Antibody Fv designs against an XRE family transcriptional regulator

The starting design is an antibody Fv whose heavy chain (HC) lies along an N-terminal helix of the target, an XRE family transcriptional regulator from Eubacteriales. Its light chain (LC) covers neighboring helices and loops. All structures and binding outcomes here are computed, not measured.

Target: MTEEEKRFHEKVAGRLFEMRDAAGMTQEKLAEKAGVQSNSIHRYEVADRKIGLYTAVKVADALNTTVERLIPEEYIHKTEKTDIEREAEDVFHQLSPEEQKMLLRQMKGLLAVPA

Starting design: VH: DVQLQESGPSLVKPSQTLSLTCSVTGDSSTFVLWSWIRKFPGNRLEYMGYVSEEGNTFYNPSLKSRISITRDTSKNQYYLDLNSVTTEDTATYYCANFLLLYWGQGTLVTVSA VL: DIVLTQSPATLSVTPGNSVSLSCRASQSTNTLPHWYQQKSHESPRLLIKATDTLMSGIPSRFSGSGSGTDFTLSINSVETEDFGMYFCQQLHNRWLTFGGGTKLEIK

The predicted pose of the binder on its target:
Amino acid sequence: MTEEEKRFHEKVAGRLFEMRDAAGMTQEKLAEKAGVQSNSIHRYEVADRKIGLYTAVKVADALNTTVERLIPEEYIHKTEKTDIEREAEDVFHQLSPEEQKMLLRQMKGLLAVPA
Amino acid sequence: DVQLQESGPSLVKPSQTLSLTCSVTGDSSTFVLWSWIRKFPGNRLEYMGYVSEEGNTFYNPSLKSRISITRDTSKNQYYLDLNSVTTEDTATYYCANFLLLYWGQGTLVTVSA
Amino acid sequence: DIVLTQSPATLSVTPGNSVSLSCRASQSTNTLPHWYQQKSHESPRLLIKATDTLMSGIPSRFSGSGSGTDFTLSINSVETEDFGMYFCQQLHNRWLTFGGGTKLEIK
């Protein structure tokens, strides 16, 4: 394993630990929910085992987050968003499913109005 | 690579606050959690707690009313404050990353009148 | 909380002989302890990660084994540079604990 790859997995390990702890989830419970072997989460969190892409997706799903939140920032390509776009996403995710549907319908209504 | 170095007073009086600084030089871009550990006379090690890159903390329950761990990202430093010390807090204090791969050299702090 | 009990507290050995150091956890978990070496006036050094993974640059005379609650660090043909303290360490969820240590000293 190269030094760059070691450093990658060290960062993933720390972020996995922090996100799991923030979710109040034990290593055993996360392993069960993600469908991995019982000690796999521990091995990822001490950087003893490389987490593969499929497993990272299952783990991120189990934590209700994205794979992007686990990896170092230099590997993430992002389209720049305006401040209002960021705020809109944050507000939308705090709404109930019913409120989300209502808001989306209103937004689509605005698109139907000629400029 | 990365180096950690503890600094602060070597002698603290009972009831005062023990304050230490960990200075980090080199590439610490993989650190997510920033830890303090101490070694008592008699060679017993105790994990004291951490602060994370997002500002979350964990403190050893035996210390949680007395301990504070904070960071200054602009200086690449993090700090230990331990309030109301007694002679039982005499130990060598180490800073380290959470994975315990990188340790400072340690600093002996003696608590006595 | 998980208590790690190391035995013996002190182990005297003549260089060239082999030794085994014990670490016992108070309960079984799906986590695997690490082993650290600390020589006089030095910081701890990670020898073995996750029970049996030898760290880069550590001599092959060191090995680790165990499962459940019983874990062992083995040193085959002890050399004079091996004397010092040895600690096992476990992270269970958010709680990080160390064993009490074994002092390896010259007989």

Numbering is sequential along each chain, not by an antibody scheme. Binder residues are marked HC or LC; unmarked residues are the target's. Each mutant is built on and compared with the current lead, initially the starting design.

HC Ser52Asp/LC His92Tyr replaces a serine hydrogen-bonded to Glu18 and a histidine that grazes Glu28. When it is modeled, the complex is greatly destabilized. No reliable pose emerges. Aspartate may repel Glu18, but neither edit is tested alone.

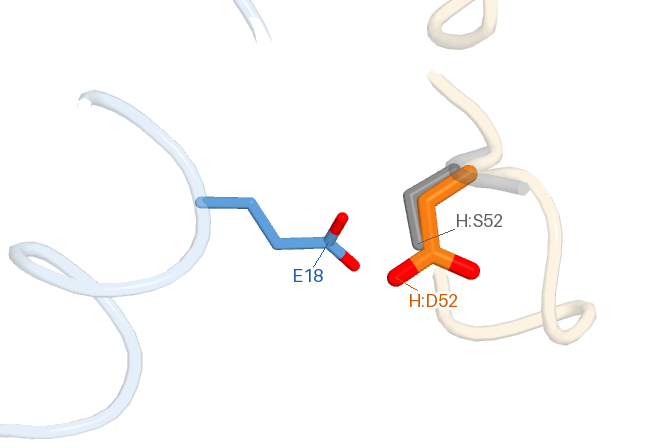
HC Ser52Asp overlaid on the starting pose near Glu18, with the old side chain gray, the new one orange and target residues blue. Each close-up shows one of several predicted models, with close polar atoms joined by dashes; the text counts only contacts that most of the models share.

HC Phe31Thr changes a CDR-H1 residue whose backbone hydrogen-bonds to Lys11. The predicted interaction suffers. The threonine makes no lasting contact, and HC Ser29 and HC Thr30 let go of Arg7, suggesting that the ring supports the loop's shape.

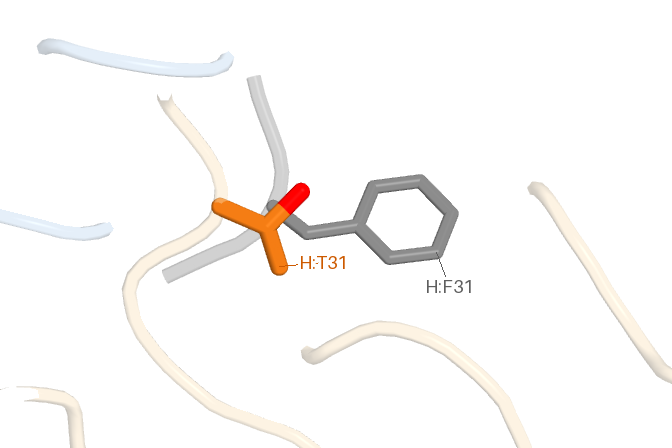
HC Phe31Thr, with no target residue close enough to draw.

HC Asp27Glu/HC Phe98Gly alters a salt bridge partner of Arg7 and a ring resting on Phe17. This binder is predicted to underperform the current lead badly and has no dependable pose. Glutamate keeps the charge, so the lost aromatic packing is the likelier cause, though unproven.

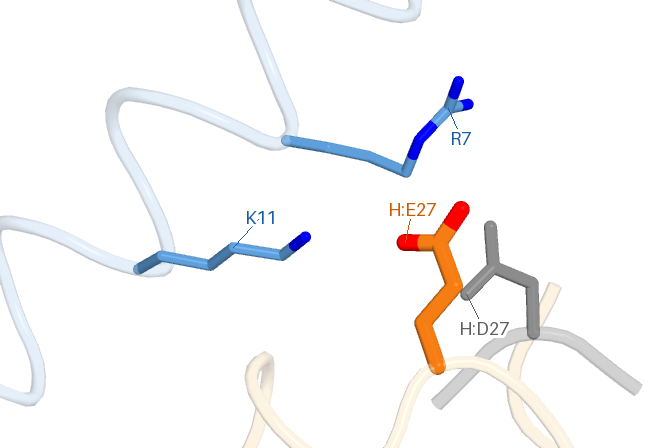
HC Asp27Glu with Arg7 and Lys11.

LC Leu91Ser replaces a CDR-L3 leucine lying against Phe17. If you make this edit, predicted binding goes up, and the mutant becomes the current lead. The serine only brushes His42, but LC His92 gains a hydrogen bond to Glu28, and LC Lys49 to the Val46 backbone. A smaller, polar residue may let the light chain seat better.

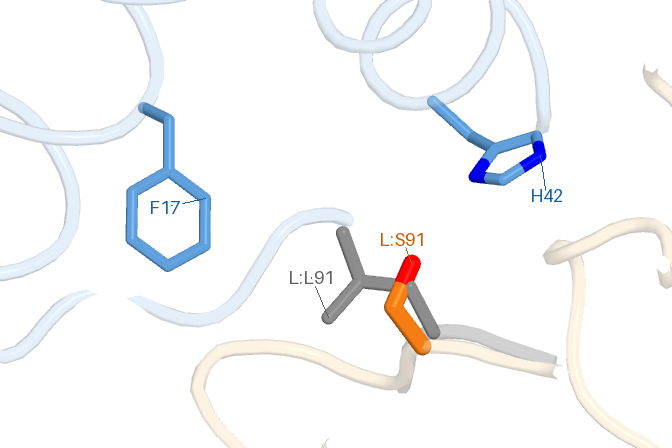
LC Leu91Ser with Phe17 and His42.

HC Leu33Ile/HC Ser52Asn changes residues that pack on Phe17 and hydrogen-bond to Glu18, respectively. Modeled binding is severely impaired, with no trustworthy pose. Either isoleucine's branching or asparagine's extra bulk could crowd the helix.

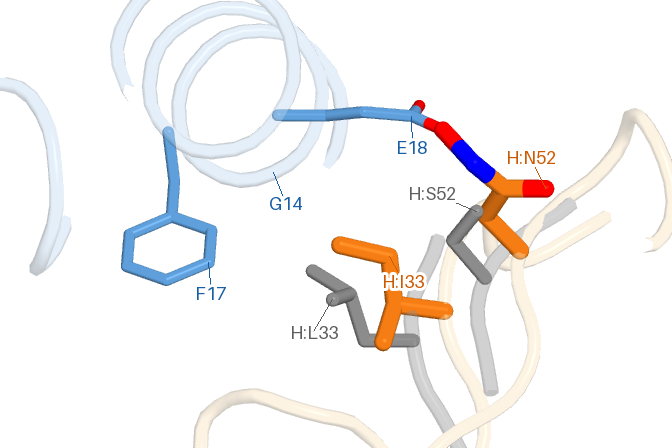
HC Leu33Ile/HC Ser52Asn with Gly14, Phe17 and Glu18.

HC Glu53Phe replaces a CDR-H2 glutamate that forms salt bridges with Lys11 and Arg15 but sits near Glu18. In the model, the complex is destabilized. The ring merely skims Glu18, and CDR-H1 loses contacts with Arg7 and Lys11. The salt bridges apparently outweigh any repulsion from Glu18.

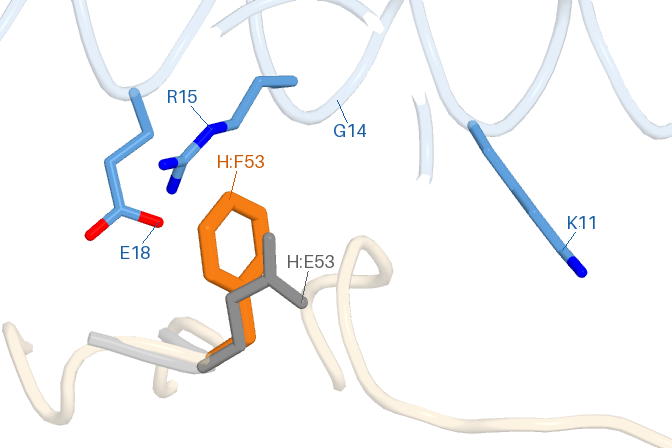
HC Glu53Phe with Lys11, Gly14, Arg15 and Glu18.

HC Asp27Ile/LC Ser91Val swaps the acid paired with Arg7 and the serine brushing His42. The predicted interaction suffers heavily, and no pose is convincing. Isoleucine cannot form the salt bridge and valine may fit poorly beside His42; their effects cannot be separated.

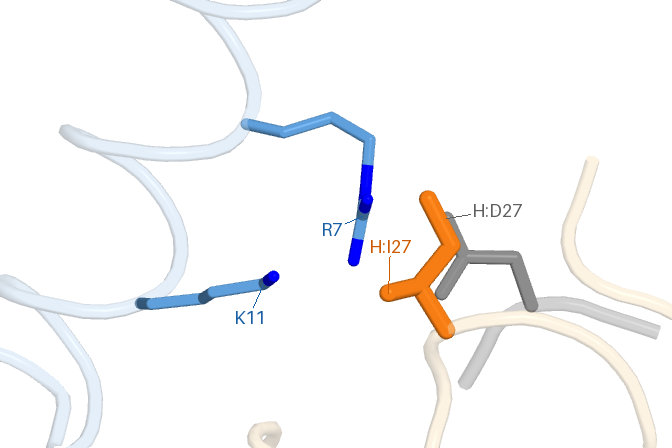
HC Asp27Ile with Arg7 and Lys11.

LC Ala50Ile/LC Asn93Ser changes an alanine against Asp48 and an asparagine that packs on Thr26 and hydrogen-bonds to Arg20 and the Gln27 backbone. The binder is expected to underperform the current lead. Isoleucine reaches His42 and Arg43 as well, but the serine, probably too short, holds nothing. Hydrogen bonds to Ser38, Asp48 and Glu28 also disappear, and either edit could be responsible.

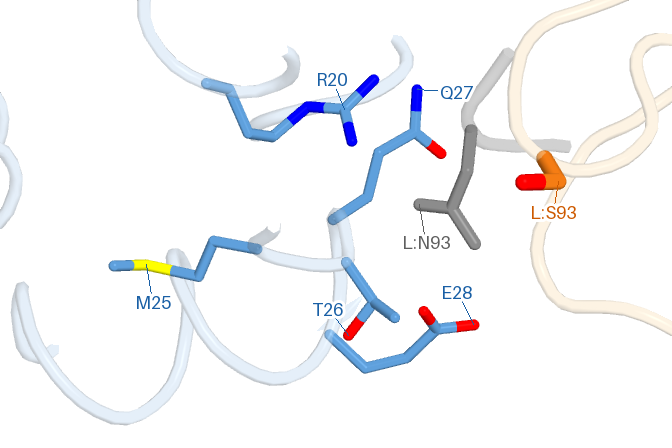
LC Asn93Ser with Arg20, Met25, Thr26, Gln27 and Glu28.

HC Thr30Ser/HC Val32Asn edits a threonine contacting Arg7 and Glu10 and a valine covering Lys11, Gly14 and Arg15. With these edits, predicted binding goes down. The serine loses Glu10, the asparagine loses Arg15, and the salt bridge from HC Glu53 to Arg15 breaks. The original branched pair probably fits the helix more snugly.

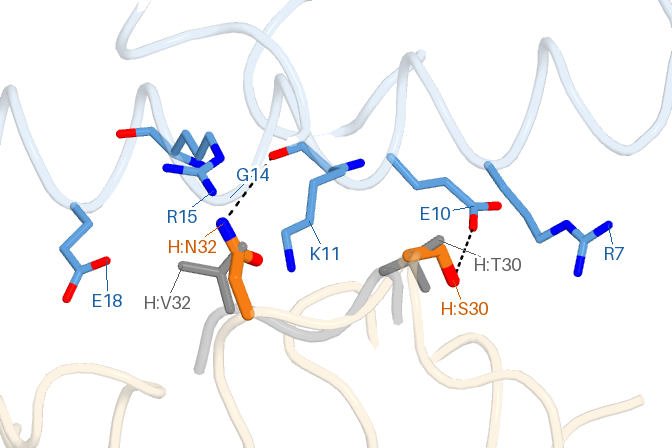
HC Thr30Ser/HC Val32Asn with Arg7, Glu10, Lys11, Gly14, Arg15 and Glu18.

HC Glu54Tyr replaces a residue lying against Glu18. Computed binding is impaired. Tyrosine keeps that contact, while HC Ser29 loses its hydrogen bond to Arg7 and HC Leu101 settles against Glu10. The local contacts offer no clear explanation.

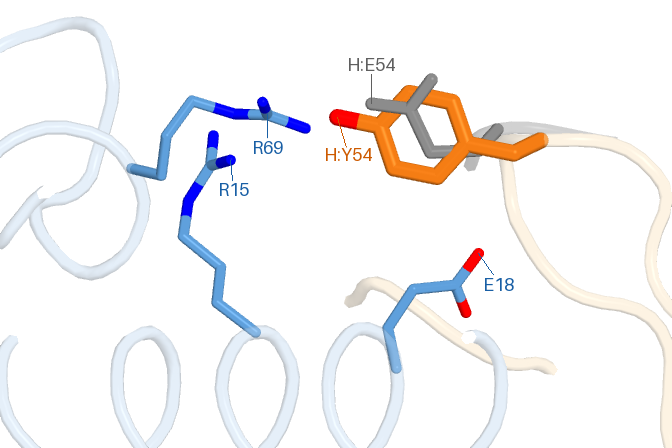
HC Glu54Tyr with Arg15, Glu18 and Arg69.

LC Ala50Gly removes the CDR-L2 methyl group that touches Asp48. When it is modeled, the complex is destabilized. Glycine has no stable contact, so the lost packing, perhaps with a looser backbone, is the likely cost.

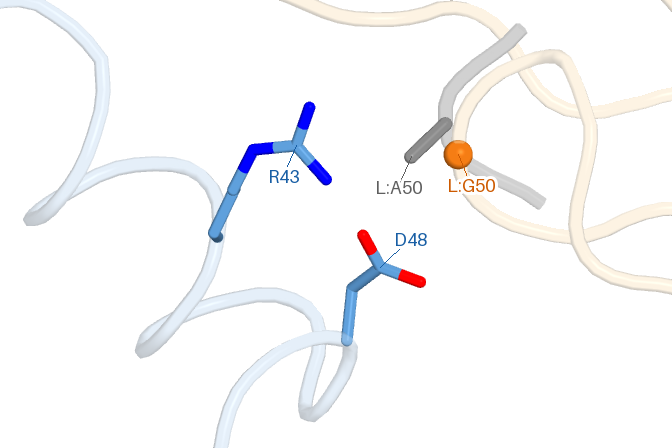
LC Ala50Gly with Arg43 and Asp48.

LC Thr31Ile/LC Ser91Asp changes two neighbors of His42, the threonine packed against it and the serine barely in reach. The predicted interaction benefits, and both edits enter the current lead. The isoleucine loses contact, but the aspartate and the LC Asn30 backbone now hydrogen-bond to His42. A carboxylate suits histidine and plausibly drives the gain, although it is not tested separately.

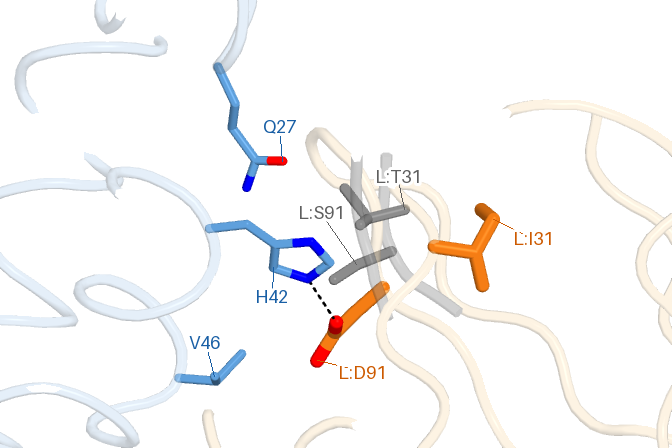
LC Thr31Ile/LC Ser91Asp with Gln27, His42 and Val46.

HC Leu101Asn/HC Tyr102His replaces a CDR-H3 leucine that grazes Glu10 and a tyrosine with no consistent contact. This binder is predicted to outbind the current lead and takes its place. The asparagine hydrogen-bonds to Glu10, while the histidine stays off the target and some contacts with Glu18 fade. Pairing an amide with the acid probably helps, though the edits come together.

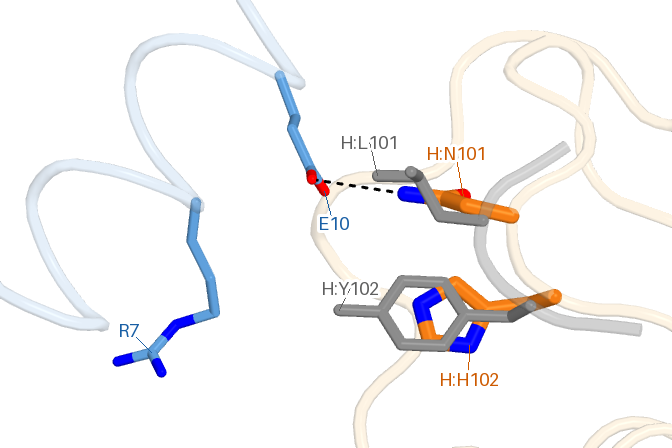
HC Leu101Asn/HC Tyr102His with Arg7 and Glu10.

HC Glu54Lys/HC His102Tyr reverses a charge packed against Glu18 and restores tyrosine where histidine holds no contact. With these edits, predicted binding stays roughly put, and the current lead is kept. Lysine still lies on Glu18 but approaches Arg69, and tyrosine just reaches Glu10. Attraction to Glu18 and repulsion from Arg69 may cancel.

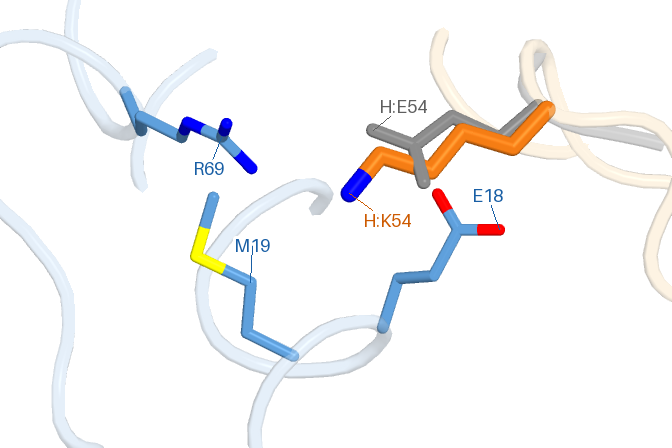
HC Glu54Lys with Glu18, Met19 and Arg69.

HC Asn56His/LC Asn93Ser replaces one asparagine hydrogen-bonded to Glu18 and another engaging Arg20, Thr26 and Gln27. Modeled binding is sharply impaired. Histidine hardly meets Glu18 and serine again holds nothing, although HC Tyr50 gains a hydrogen bond to Asp21. Losing polar anchors on both chains probably explains the drop.

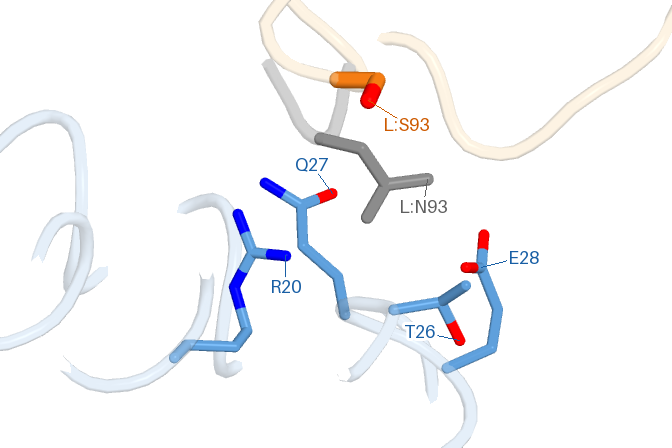
LC Asn93Ser with Arg20, Thr26, Gln27 and Glu28.

LC His92Leu replaces a histidine that packs on and hydrogen-bonds to Glu28. The modeled complex is destabilized. Leucine only glances off Gln27 and His42, and LC Asn30 loses its bond to Glu28 and its packing on Ser38. This position appears to need a side chain able to donate a hydrogen bond to Glu28.

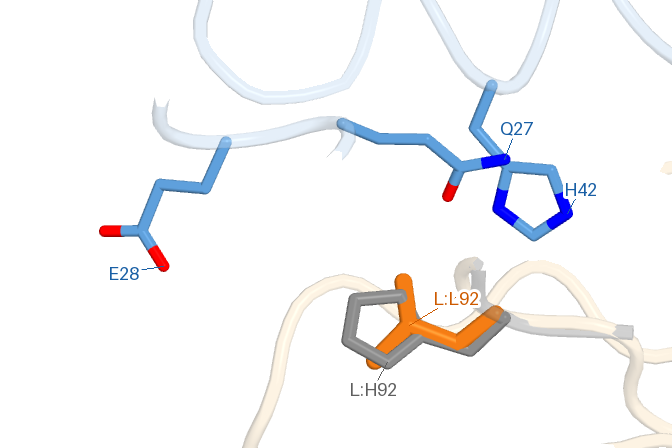
LC His92Leu with Gln27, Glu28 and His42.

HC Glu53Phe/HC His102Tyr changes the acid bridging Lys11 and Arg15, along with the histidine that lacks a target contact. The predicted interaction suffers. Phenylalanine finds no steady partner, tyrosine skims Glu3, Lys6 and Glu10, and CDR-H1 loses backbone bonds to Lys11. As with HC Glu53Phe alone, the missing salt bridges are the likely cause.

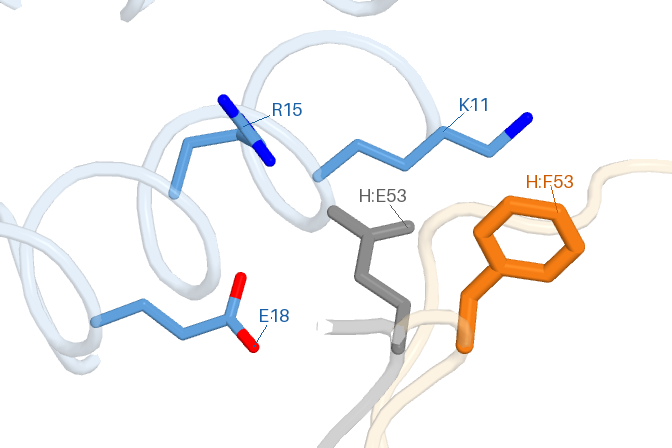
HC Glu53Phe with Lys11, Arg15 and Glu18.

The best design overall carries HC Leu101Asn/HC Tyr102His/LC Thr31Ile/LC Leu91Asp. It has a confidently modeled interface and is predicted to bind far better than the starting design.

Final design: VH: DVQLQESGPSLVKPSQTLSLTCSVTGDSSTFVLWSWIRKFPGNRLEYMGYVSEEGNTFYNPSLKSRISITRDTSKNQYYLDLNSVTTEDTATYYCANFLLNHWGQGTLVTVSA VL: DIVLTQSPATLSVTPGNSVSLSCRASQSTNILPHWYQQKSHESPRLLIKATDTLMSGIPSRFSGSGSGTDFTLSINSVETEDFGMYFCQQDHNRWLTFGGGTKLEIK

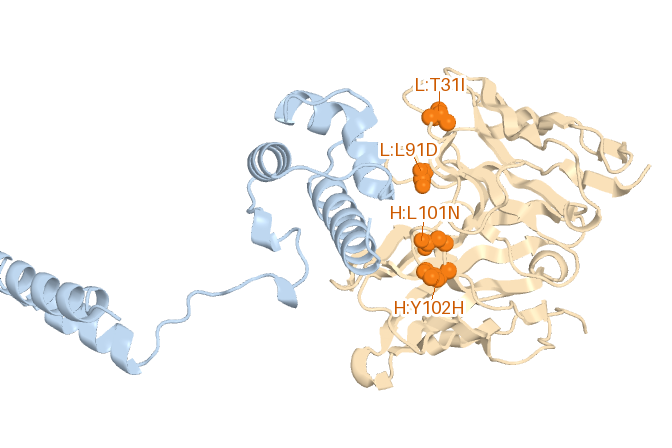
The final complex, with the target pale blue, the binder pale orange and side chains that differ from the start as orange spheres.

Along the target's N-terminal helix, the predictions favor acids facing the basic residues: HC Asp27 at Arg7, and HC Glu53 at Lys11 and Arg15. Compact, neutral hydrogen-bond donors suit the acidic ones, with HC Asn101 at Glu10, and HC Ser52 and HC Asn56 at Glu18. The surface around Gly14 and Phe17 takes hydrophobic cover from HC Val32, HC Leu33, HC Tyr50 and HC Phe98, while HC Phe31 seems to support CDR-H1.

For the light chain, the predictions favor a small polar or acidic residue at LC 91 beside His42, a donor such as LC His92 for Glu28, LC Asn93 against Arg20, Thr26 and Gln27, and LC Ala50 against Asp48. They disfavor aromatic rings at HC 53 and HC 54, threonine at HC 31, glycine at LC 50 and leucine at LC 92. Enlarging HC Ser52, shortening LC Asn93 or replacing HC Asp27 or HC Phe98 also looks risky, though that evidence comes only from paired edits.